The target is a DUF3558 domain-containing protein from an unclassified Streptomyces, possibly a single domain of it, with the sequence: MAVGLGMAILALTSCGDDGGRGYAVPDRLCGIEIDADALAPLLPDGKEITERKFDVGSERLSCTLSVDSDFSLSVKGDLLAADADPFKSADWSMRLGGDSRPSPSALESGALIRDSLAVAVKPCRYEDSARRYAVLVELVGSNQSPEDSAERGLALSKFADDFVPAAVQAQGCA

The starting design is a 79-residue helical minibinder: NEKKKLEAAYWILEDLLDVAKKKGAKDSEEFYDELFDENGKPKLTLKELRRVFRRIRRVFRRYGRRVRYYIRRVRRLLK

Backbone model:
């Protein structure tokens, strides 16, 4: 009795395919090997993922991921002077969201993790000079994943815990 | 020197286009392609960038305080 066009139509309508993610989650971002399992929860459903890489100097890192042309995730790295405090910089203040200023003490102690962004400032011995390397990961899409803010912050923290050290190493920090 | 200036301007312009795109600007993709090659490297000389920047300023200045900040920064860098 469960045979009928209605059941077949419902099965086709519900579409038993693997649903919301029609693309492979990348295991590399900006040429940096990453944990795809940590990245996956941060990415929205869609059919196609694309990466855009920006090469504007050896002391900078910039890539974006888009799902179906929706700008979804951005990573940035910026090699700074040894005494720089990006949270006292107008440029970095604008990059971090414009209207709110993170506590300088929280940022000087390491990564600041929020539900849509993570930022860390790490020591970086670069070409025999003491420097600092600022790394930003930002979720930027209109349909942020996970939808729940606390889950999203935890997922972002897990991804950043793997990405930040990898980005520091890829920059050439000793 | 001129390479460092070009790179600094490009760095800020990428931020500008990202924020504009986040705010719904569809023109951002055409400017990414005009500014950057397929490998993400700057396509333009500093002289050419000054010309393209005038168009960017005209198109994007309505996209809020962050975009206007970046416009001012690039204008200063390209002086």
């Amino acid at each position: 009795m469960a045979v009928g066009l209605g059941m077949a139509i419902l099965a086709l309508t519900s579409c038993g395919d693997d649903g919301g993610r029609g693309y492979a989650v990348p295991d590399r971002l900006c040429g940096i090997e990453i944990d795809a399992d940590a990245l996956a929860p941060l990415l929205p459903d869609g059919k196609e993922i694309t990466e855009r890489k920006f090469d504007v100097g050896s002391e900078r890192l910039s890539c974006t991921l888009s799902v179906d042309s929706d700008f979804s995730l951005s990573v940035k790295g910026d090699l700074l002077a040894a005494d720089a405090d990006p949270f006292k910089s107008a440029d970095w203040s604008m990059r971090l969201g414009g209207d709110s200023r993170p506590s300088p003490s929280a940022l000087e102690s390491g990564a600041l993790i929020r539900d849509s962004l993570a930022v860390a400032v790490k020591p970086c011995r670069y070409e025999d000079s003491a420097r600092r390397y600022a790394v930003l990961v930002e979720l930027v899409g209109s349909n942020q994943s996970p939808e729940d803010s606390a889950e999203r912050g935890l997922a972002l923290s897990k991804f950043a815990d793997d990405f930040v050290p990898a980005a520091v190493q890829a920059q050439g920090c000793a | 020197n001129e390479k460092k200036k070009l790179e600094a301007a490009y760095w800020i312009l990428e931020d500008l286009l990202d924020v504009a795109k986040k705010k719904g600007a569809k023109d951002s993709e055409e400017f990414y392609d005009e500014l950057f090659d397929e490998n993400g490297k700057p396509k333009l000389t500093l002289k050419e960038l000054r010309r393209v920047f005038r168009r960017i300023r005209r198109v994007f200045r309505r996209y809020g305080r962050r975009v206007r900040y970046y416009i001012r920064r690039v204008r200063r860098l390209l002086k």

The site spans a sheet and a neighbouring helix of the target. The strands present aromatic F54 and F71 among basic R52, R60 and K76, an adjoining loop carries D55, V56 and G57, and the helix supplies A90, D91, M94 and R95. The binder lays helices 1 and 2 and the loop after them against the sheet, while its helix 4 meets the target helix.

All structures and all gains or losses in binding are computational predictions, unconfirmed by measurement. Each round makes substitutions in the baseline, the best binder so far, and is compared with it.

Round 1 makes R73L in helix 4, where arginine packs against target D91 and forms a salt bridge with it. The variant comes out level in the prediction and is not kept. Leucine rests on target A90 and D91, while binder W11 gains a hydrogen bond to D91. These contacts may offset the lost ion pair.

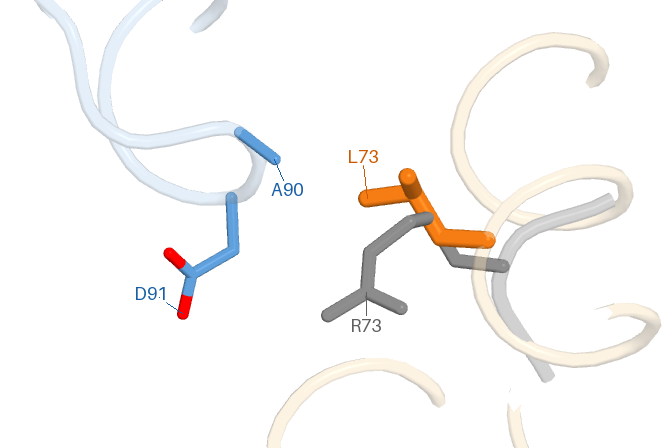
R73L beside target A90 and D91, with the old side chain in gray, the new one in orange and target residues in blue. Here and below, any dashes link polar atoms that lie close in one sampled model; the text goes by what most predictions agree on, which may be fewer bonds.

Round 2 combines W11D and Y32I. In helix 1, W11 lies against target V56, R60, K76, D78 and R95; in helix 2, Y32 covers target R52 and F54. The prediction finds little difference, and the baseline stays. The binder shifts and I32 has no stable contact, but D11 still touches V56, pairs with R60 and K76, and hydrogen-bonds to target S62. In such basic surroundings, charge pairing may compensate for lost aromatic packing.

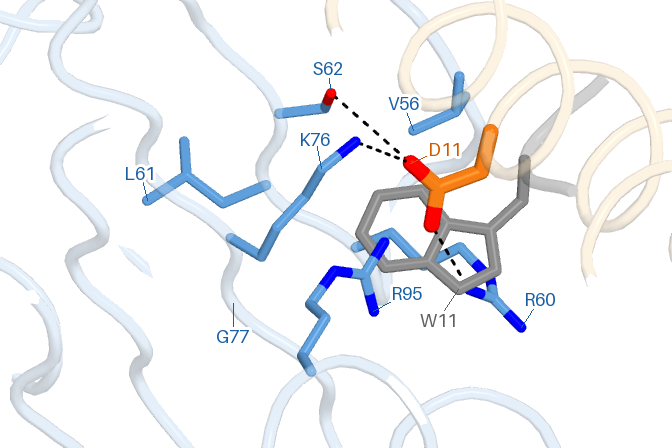
W11D among target V56, R60, S62, K76 and R95.

Round 3 pairs Y10F with W11N, replacing two aromatics of helix 1 that both touch target V56. This design comes out behind in the prediction. F10 only grazes V56, and N11 packs and hydrogen-bonds at target V56 and R60 without reaching K76, D78 or R95. Asparagine offers neither tryptophan's surface nor aspartate's charge, a plausible cost, although Y10F may contribute.

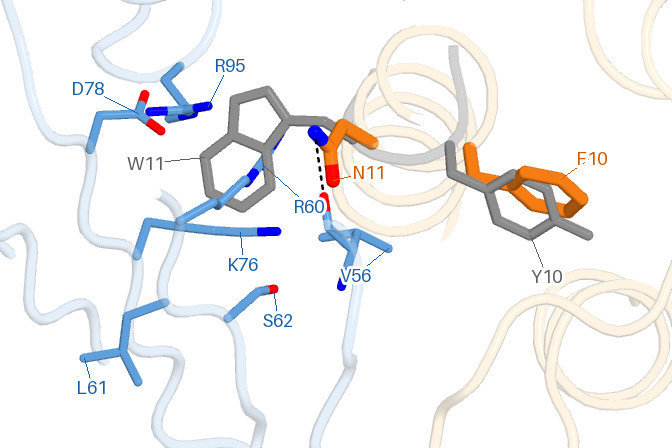
Y10F and W11N near target V56, R60, K76 and R95.

Round 4 tests K41F in the loop after helix 2, where lysine lies along target D55 and makes a salt bridge to it. The prediction puts the variant far behind. Phenylalanine still touches D55 but cannot balance its charge, which suggests that the ion pair is the valuable part of this contact.

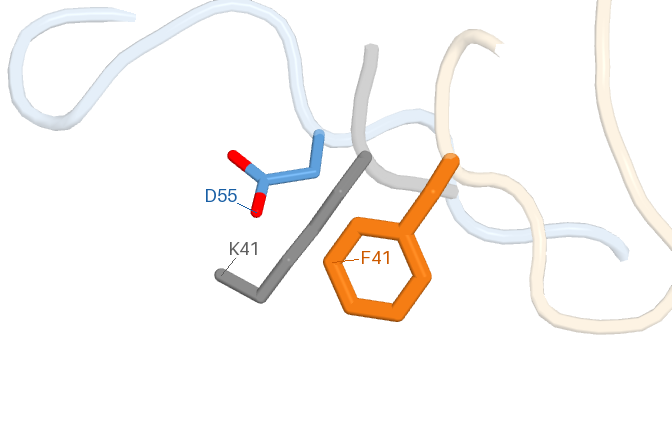
K41F next to target D55.

Round 5 introduces E7Q and D33E. E7, early in helix 1, rests on target V56, and D33 in helix 2 pairs with target R52. Together they come out far behind in the prediction. Q7 merely brushes target V56, G57 and R60, and E33 loses steady contact despite retaining its charge. The longer acid may be poorly placed for R52, but the two effects cannot be separated.

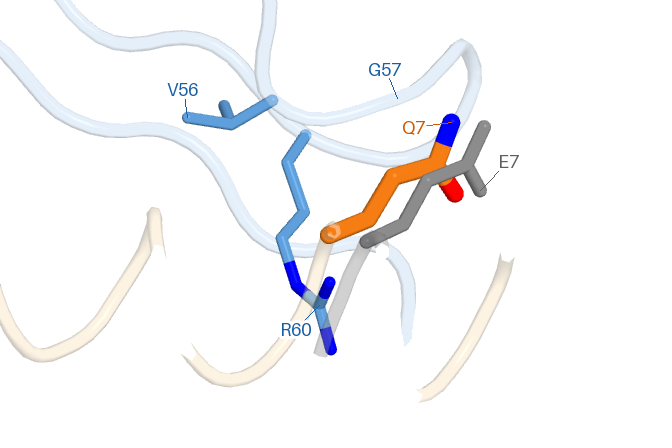
E7Q near target V56, G57 and R60.

Round 6 changes the glutamate on target V56 by itself, with E7R. The result falls behind the baseline in the prediction. Arginine makes only glancing contact with target V56, G57 and R60, and binder Y10 leaves V56. A positive charge near R60 is probably less suitable than a negative one.

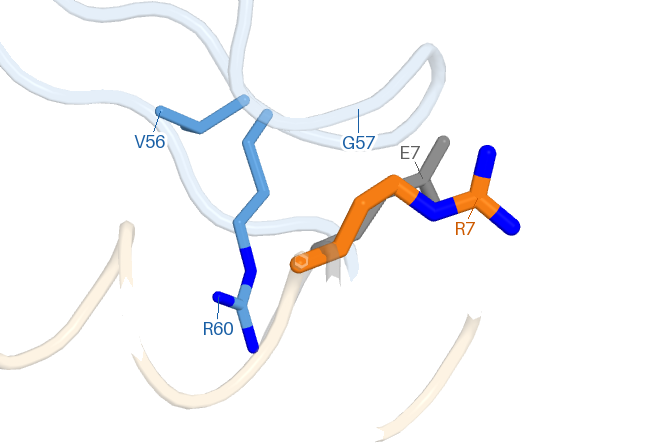
E7R with target V56, G57 and R60.

Round 7 makes Y70I in helix 4, whose tyrosine packs on target M94 and hydrogen-bonds to the backbone of target R95. In the prediction it comes out behind. Isoleucine keeps the M94 contact but has no hydroxyl to donate, and neighbouring binder Y69 loses its bond to the target D91 backbone. The shorter, branched side chain may seat helix 4 less well.

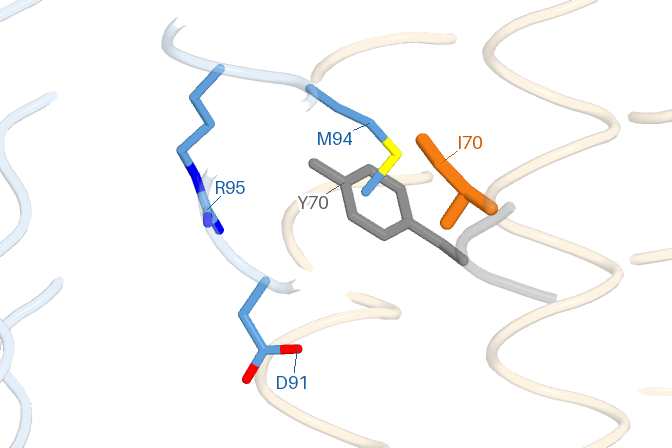
Y70I facing target D91, M94 and R95.

Round 8 tries E7W, again replacing the acid that lies on target V56. The variant trails in the prediction. Tryptophan settles on target G57 instead, and binder W11 loses contact with target K76. Glutamine, arginine and tryptophan all remove a negative charge near target R60, a possible common cause, although E7 forms no salt bridge there.

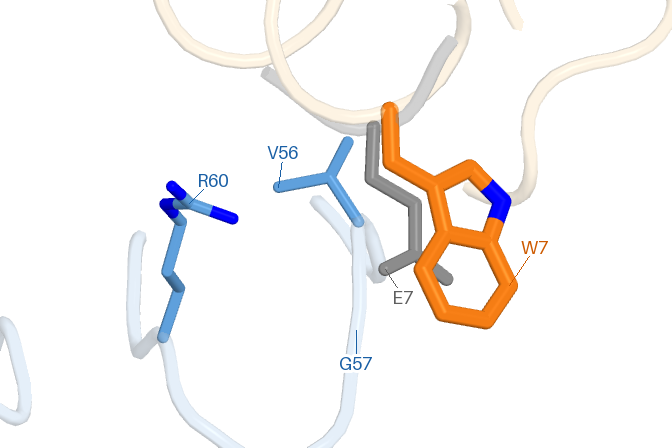
E7W beside target V56, G57 and R60.

Round 9 makes Y70D, removing the ring that contacts target M94 and R95. It ends up behind in the prediction. Aspartate holds no steady contact, and binder Y69 again loses its backbone bond to target D91. Since neither a short acid nor a branched hydrocarbon matches tyrosine, its reach and flat surface probably matter.

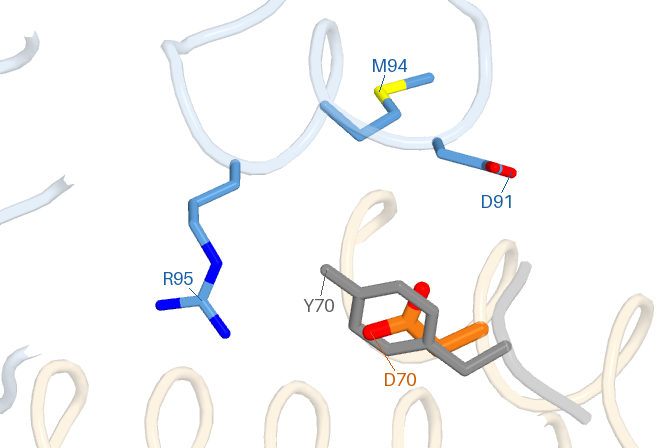
Y70D near target D91, M94 and R95.

Round 10 makes L35V at a helix 2 position with no stable target contact. The two designs are about even in the prediction, so leucine remains. Valine also stays clear of the target. Packing around target F54 and V56 rearranges, with gains and losses that apparently cancel.

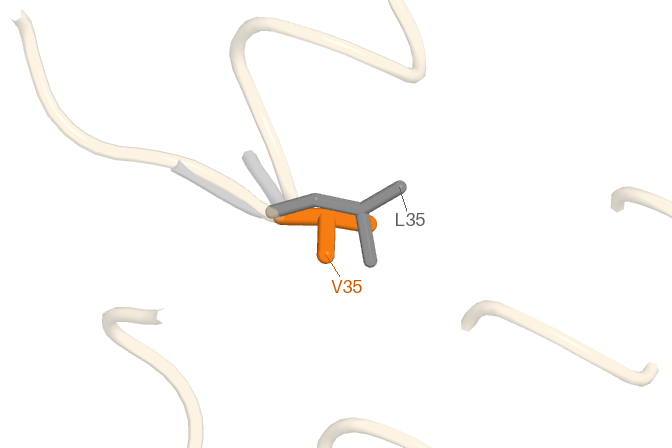
L35V, with no target residue close enough to be drawn.

Round 11 combines V19D with Y32L. V19 in helix 1 has no steady contact, while Y32 packs against target R52 and F54. The pair comes out ahead in the prediction and becomes the baseline. L32 retains the packing on F54 and hydrogen-bonds to R52 through its own backbone, and binder P42 now touches target D55. Leucine may fit this spot more compactly. D19 makes no steady contact either, but could complement the basic sheet from a distance, so neither substitution can take sole credit.

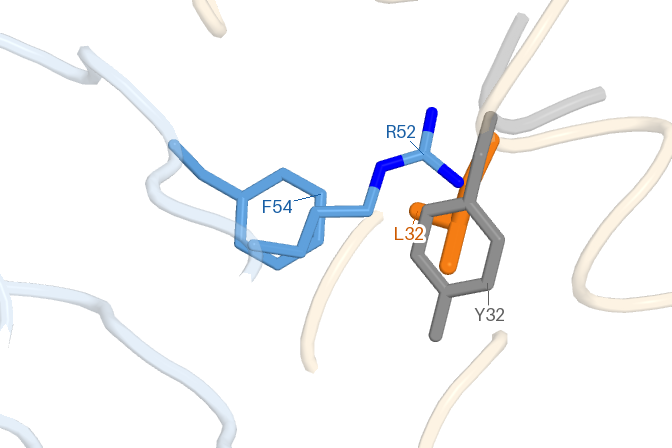
Y32L against target R52 and F54.

Round 12 tests R66V in helix 4, where arginine packs on target M94 and hydrogen-bonds to its backbone. The prediction is essentially unchanged, and the substitution is not adopted. Valine preserves the packing without the hydrogen bond, suggesting that nonpolar contact with methionine is sufficient here.

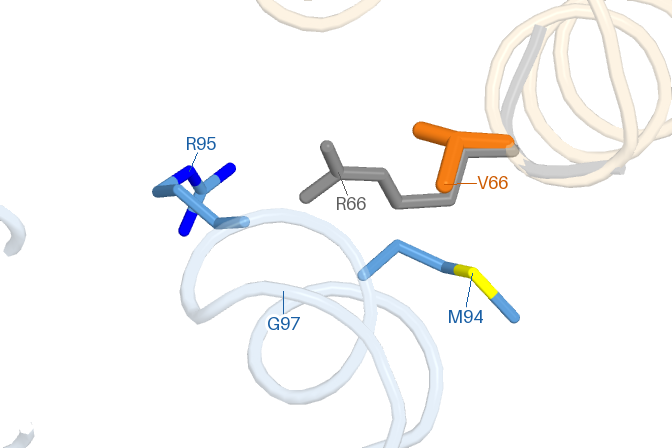
R66V near target M94, R95 and G97.

Round 13 makes L32E, replacing the leucine that covers target F54 and bonds through its backbone to target R52. This variant comes out far behind in the prediction. Glutamate forms a salt bridge with R52, but the F54 packing disappears and binder E29 loses its own bridge to R52. The new acid seems to displace an existing partner while giving up a hydrophobic contact.

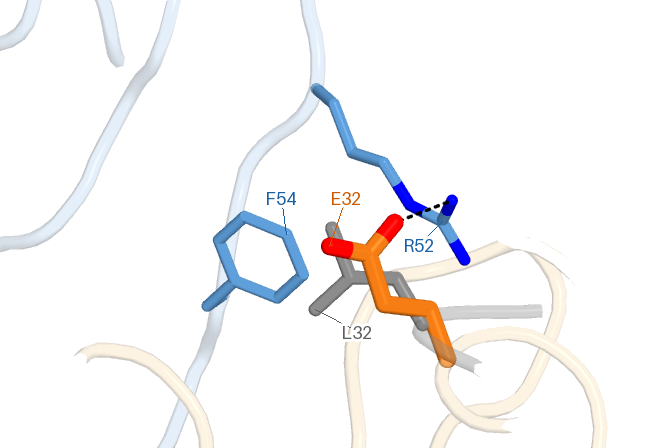
L32E beside target R52 and F54.

Round 14 pairs W11Y with P42F. W11 spans target V56, R60, K76, D78 and R95, and P42 in the binder loop touches target D55. The prediction places the pair far behind. Y11 keeps V56, R60 and R95, hydrogen-bonding to the last, but misses K76 and D78; F42 still touches D55. Reduced coverage at position 11 or the loss of proline's restraint on the loop could be responsible.

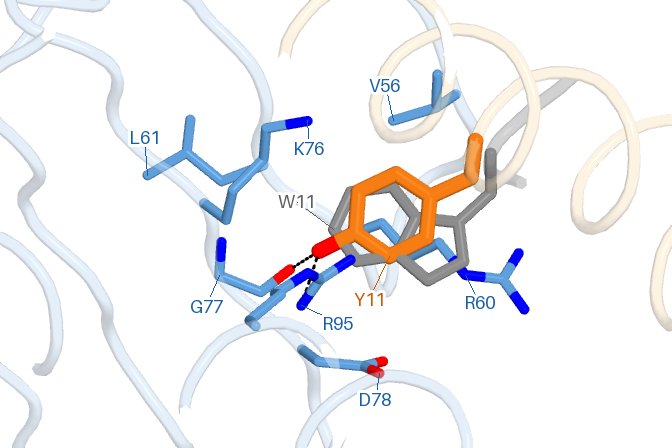
W11Y among target V56, R60, K76, D78 and R95.

Round 15 introduces E14Y and G40W. E14 in helix 1 packs on target F54 and hydrogen-bonds to target S62, while G40 makes a backbone-to-backbone bond with target D55. The design lands far behind in the prediction. Both new rings pack on target R52 and F54, Y14 also hydrogen-bonds to R52, and the backbone bond survives. However, the S62 bond is gone, as are the binder W11 contact with target R95 and the binder K22 bridge to target E138. Two bulky groups on one patch may disturb the fit elsewhere.

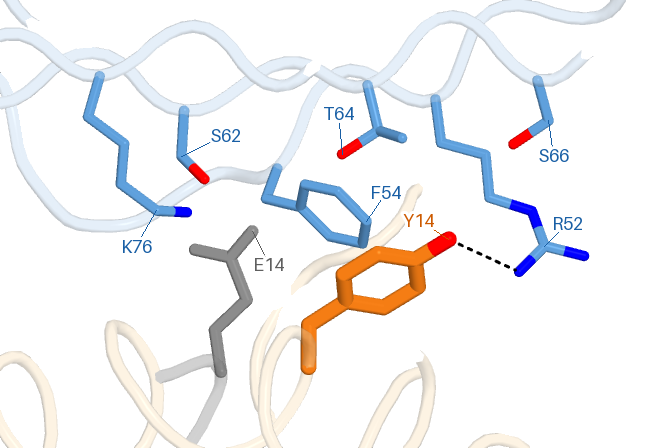
E14Y near target R52, F54, S62 and T64.

Round 16 makes D18G and E29K. In this baseline, D18 in helix 1 only skims target K76, while E29 in helix 2 forms a salt bridge with target R52. They come out behind in the prediction. G18 barely reaches target F71, and K29 has no stable partner. Losing two acids opposite a basic surface is a likely cause, and glycine may also loosen the helix.

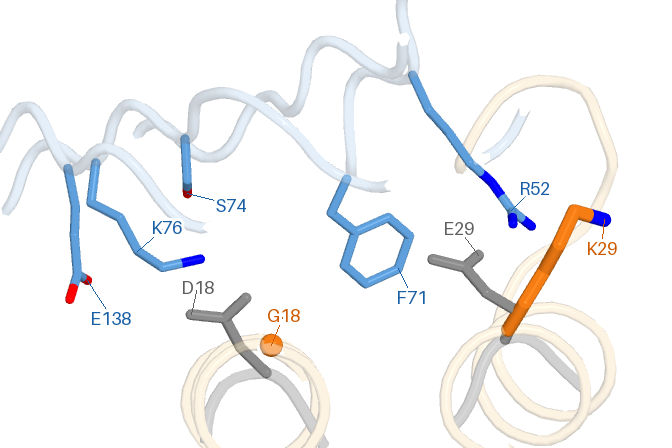
D18G and E29K near target R52, F71, S74 and K76.

Round 17 makes D18E, lengthening the acid that skims target K76 by one methylene group. The variant comes out ahead in the prediction and is carried forward. E18 packs on target F71, hydrogen-bonds to target S74 and forms a salt bridge with K76. The extra reach probably lets the same charge engage partners at the limit of aspartate's range.

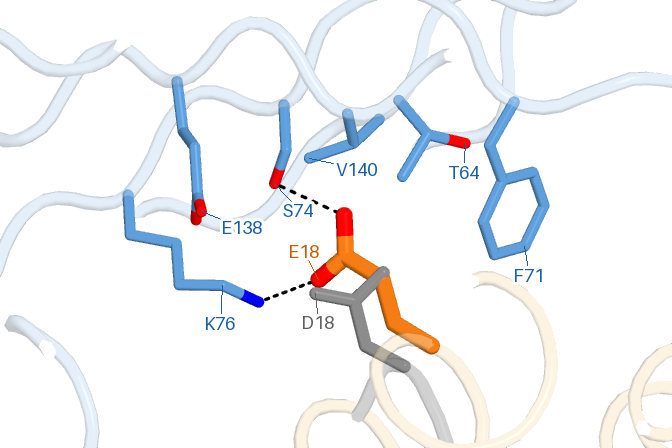
D18E with target F71, S74 and K76.

Round 18 combines E7W and K22W in helix 1. E7 rests on target V56 and G57; K22 pairs with target E138 and packs on target V140. In the prediction, the combination comes out behind. W7 touches target D55 through G57, and W22 spreads over target S69 through S72, V140 and G141. Yet the E138 bridge is lost, along with binder E18's contacts to F71, S74 and K76. W22 may displace E18, though E7W alone already trailed an earlier baseline.

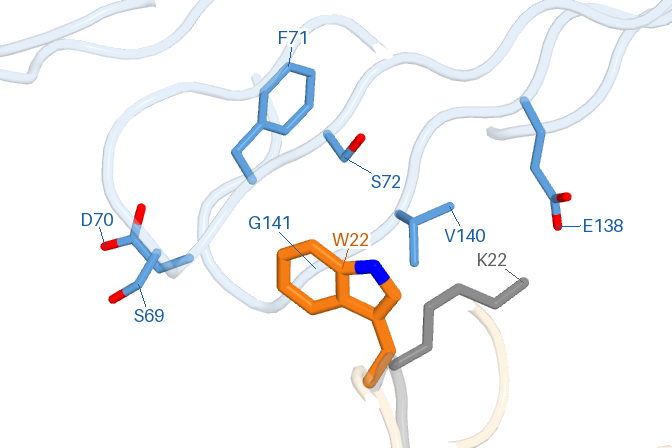
K22W near target S69, F71, S72, E138 and V140.

The best design is that of round 17, which carries D18E, V19D and Y32L and comes out ahead of the start in the prediction, with a confidently modelled interface: NEKKKLEAAYWILEDLLEDAKKKGAKDSEEFLDELFDENGKPKLTLKELRRVFRRIRRVFRRYGRRVRYYIRRVRRLLK

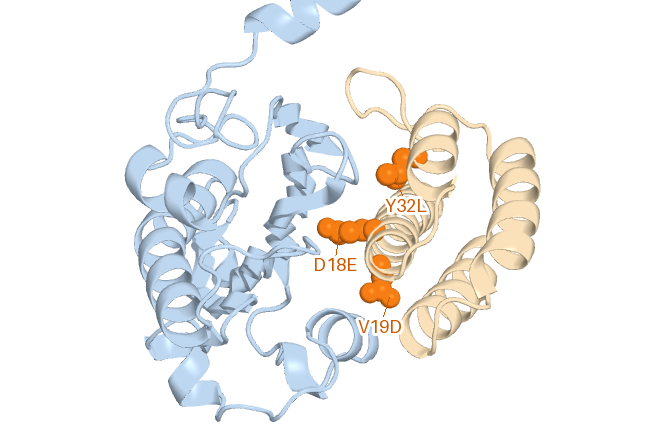
The final complex, with the target in pale blue, the binder in pale orange and the side chains that differ from the start as orange spheres.

For this target, the predictions favor acids facing the basic sheet, with hydrophobic packing beside them. Binder E14, D15 and E18 surround target K76, with glutamate preferred to aspartate at position 18, and binder E29 and D33 pair with target R52. Binder L32 and F36 cover target F54, while W11 spans the surface from target V56 to R95; aspartate at position 11 holds level in one paired trial. Glutamate is favored at binder position 7, and lysine at position 41 opposite target D55, next to the backbone bond from G40. Binder K22 supplies a further ion pair with target E138. Against the target helix, binder Y69 packs broadly and position 70 prefers tyrosine, whereas positions 66 and 73 each tolerate an aliphatic residue.

The predictions argue against removing the charge at binder position 7 or 41, shortening the side chain at 70, or placing an acid at 32, where target R52 already has partners. They also discourage adding aromatic bulk at the expense of established polar contacts, since a longer list of touched residues does not by itself bring stronger predicted binding.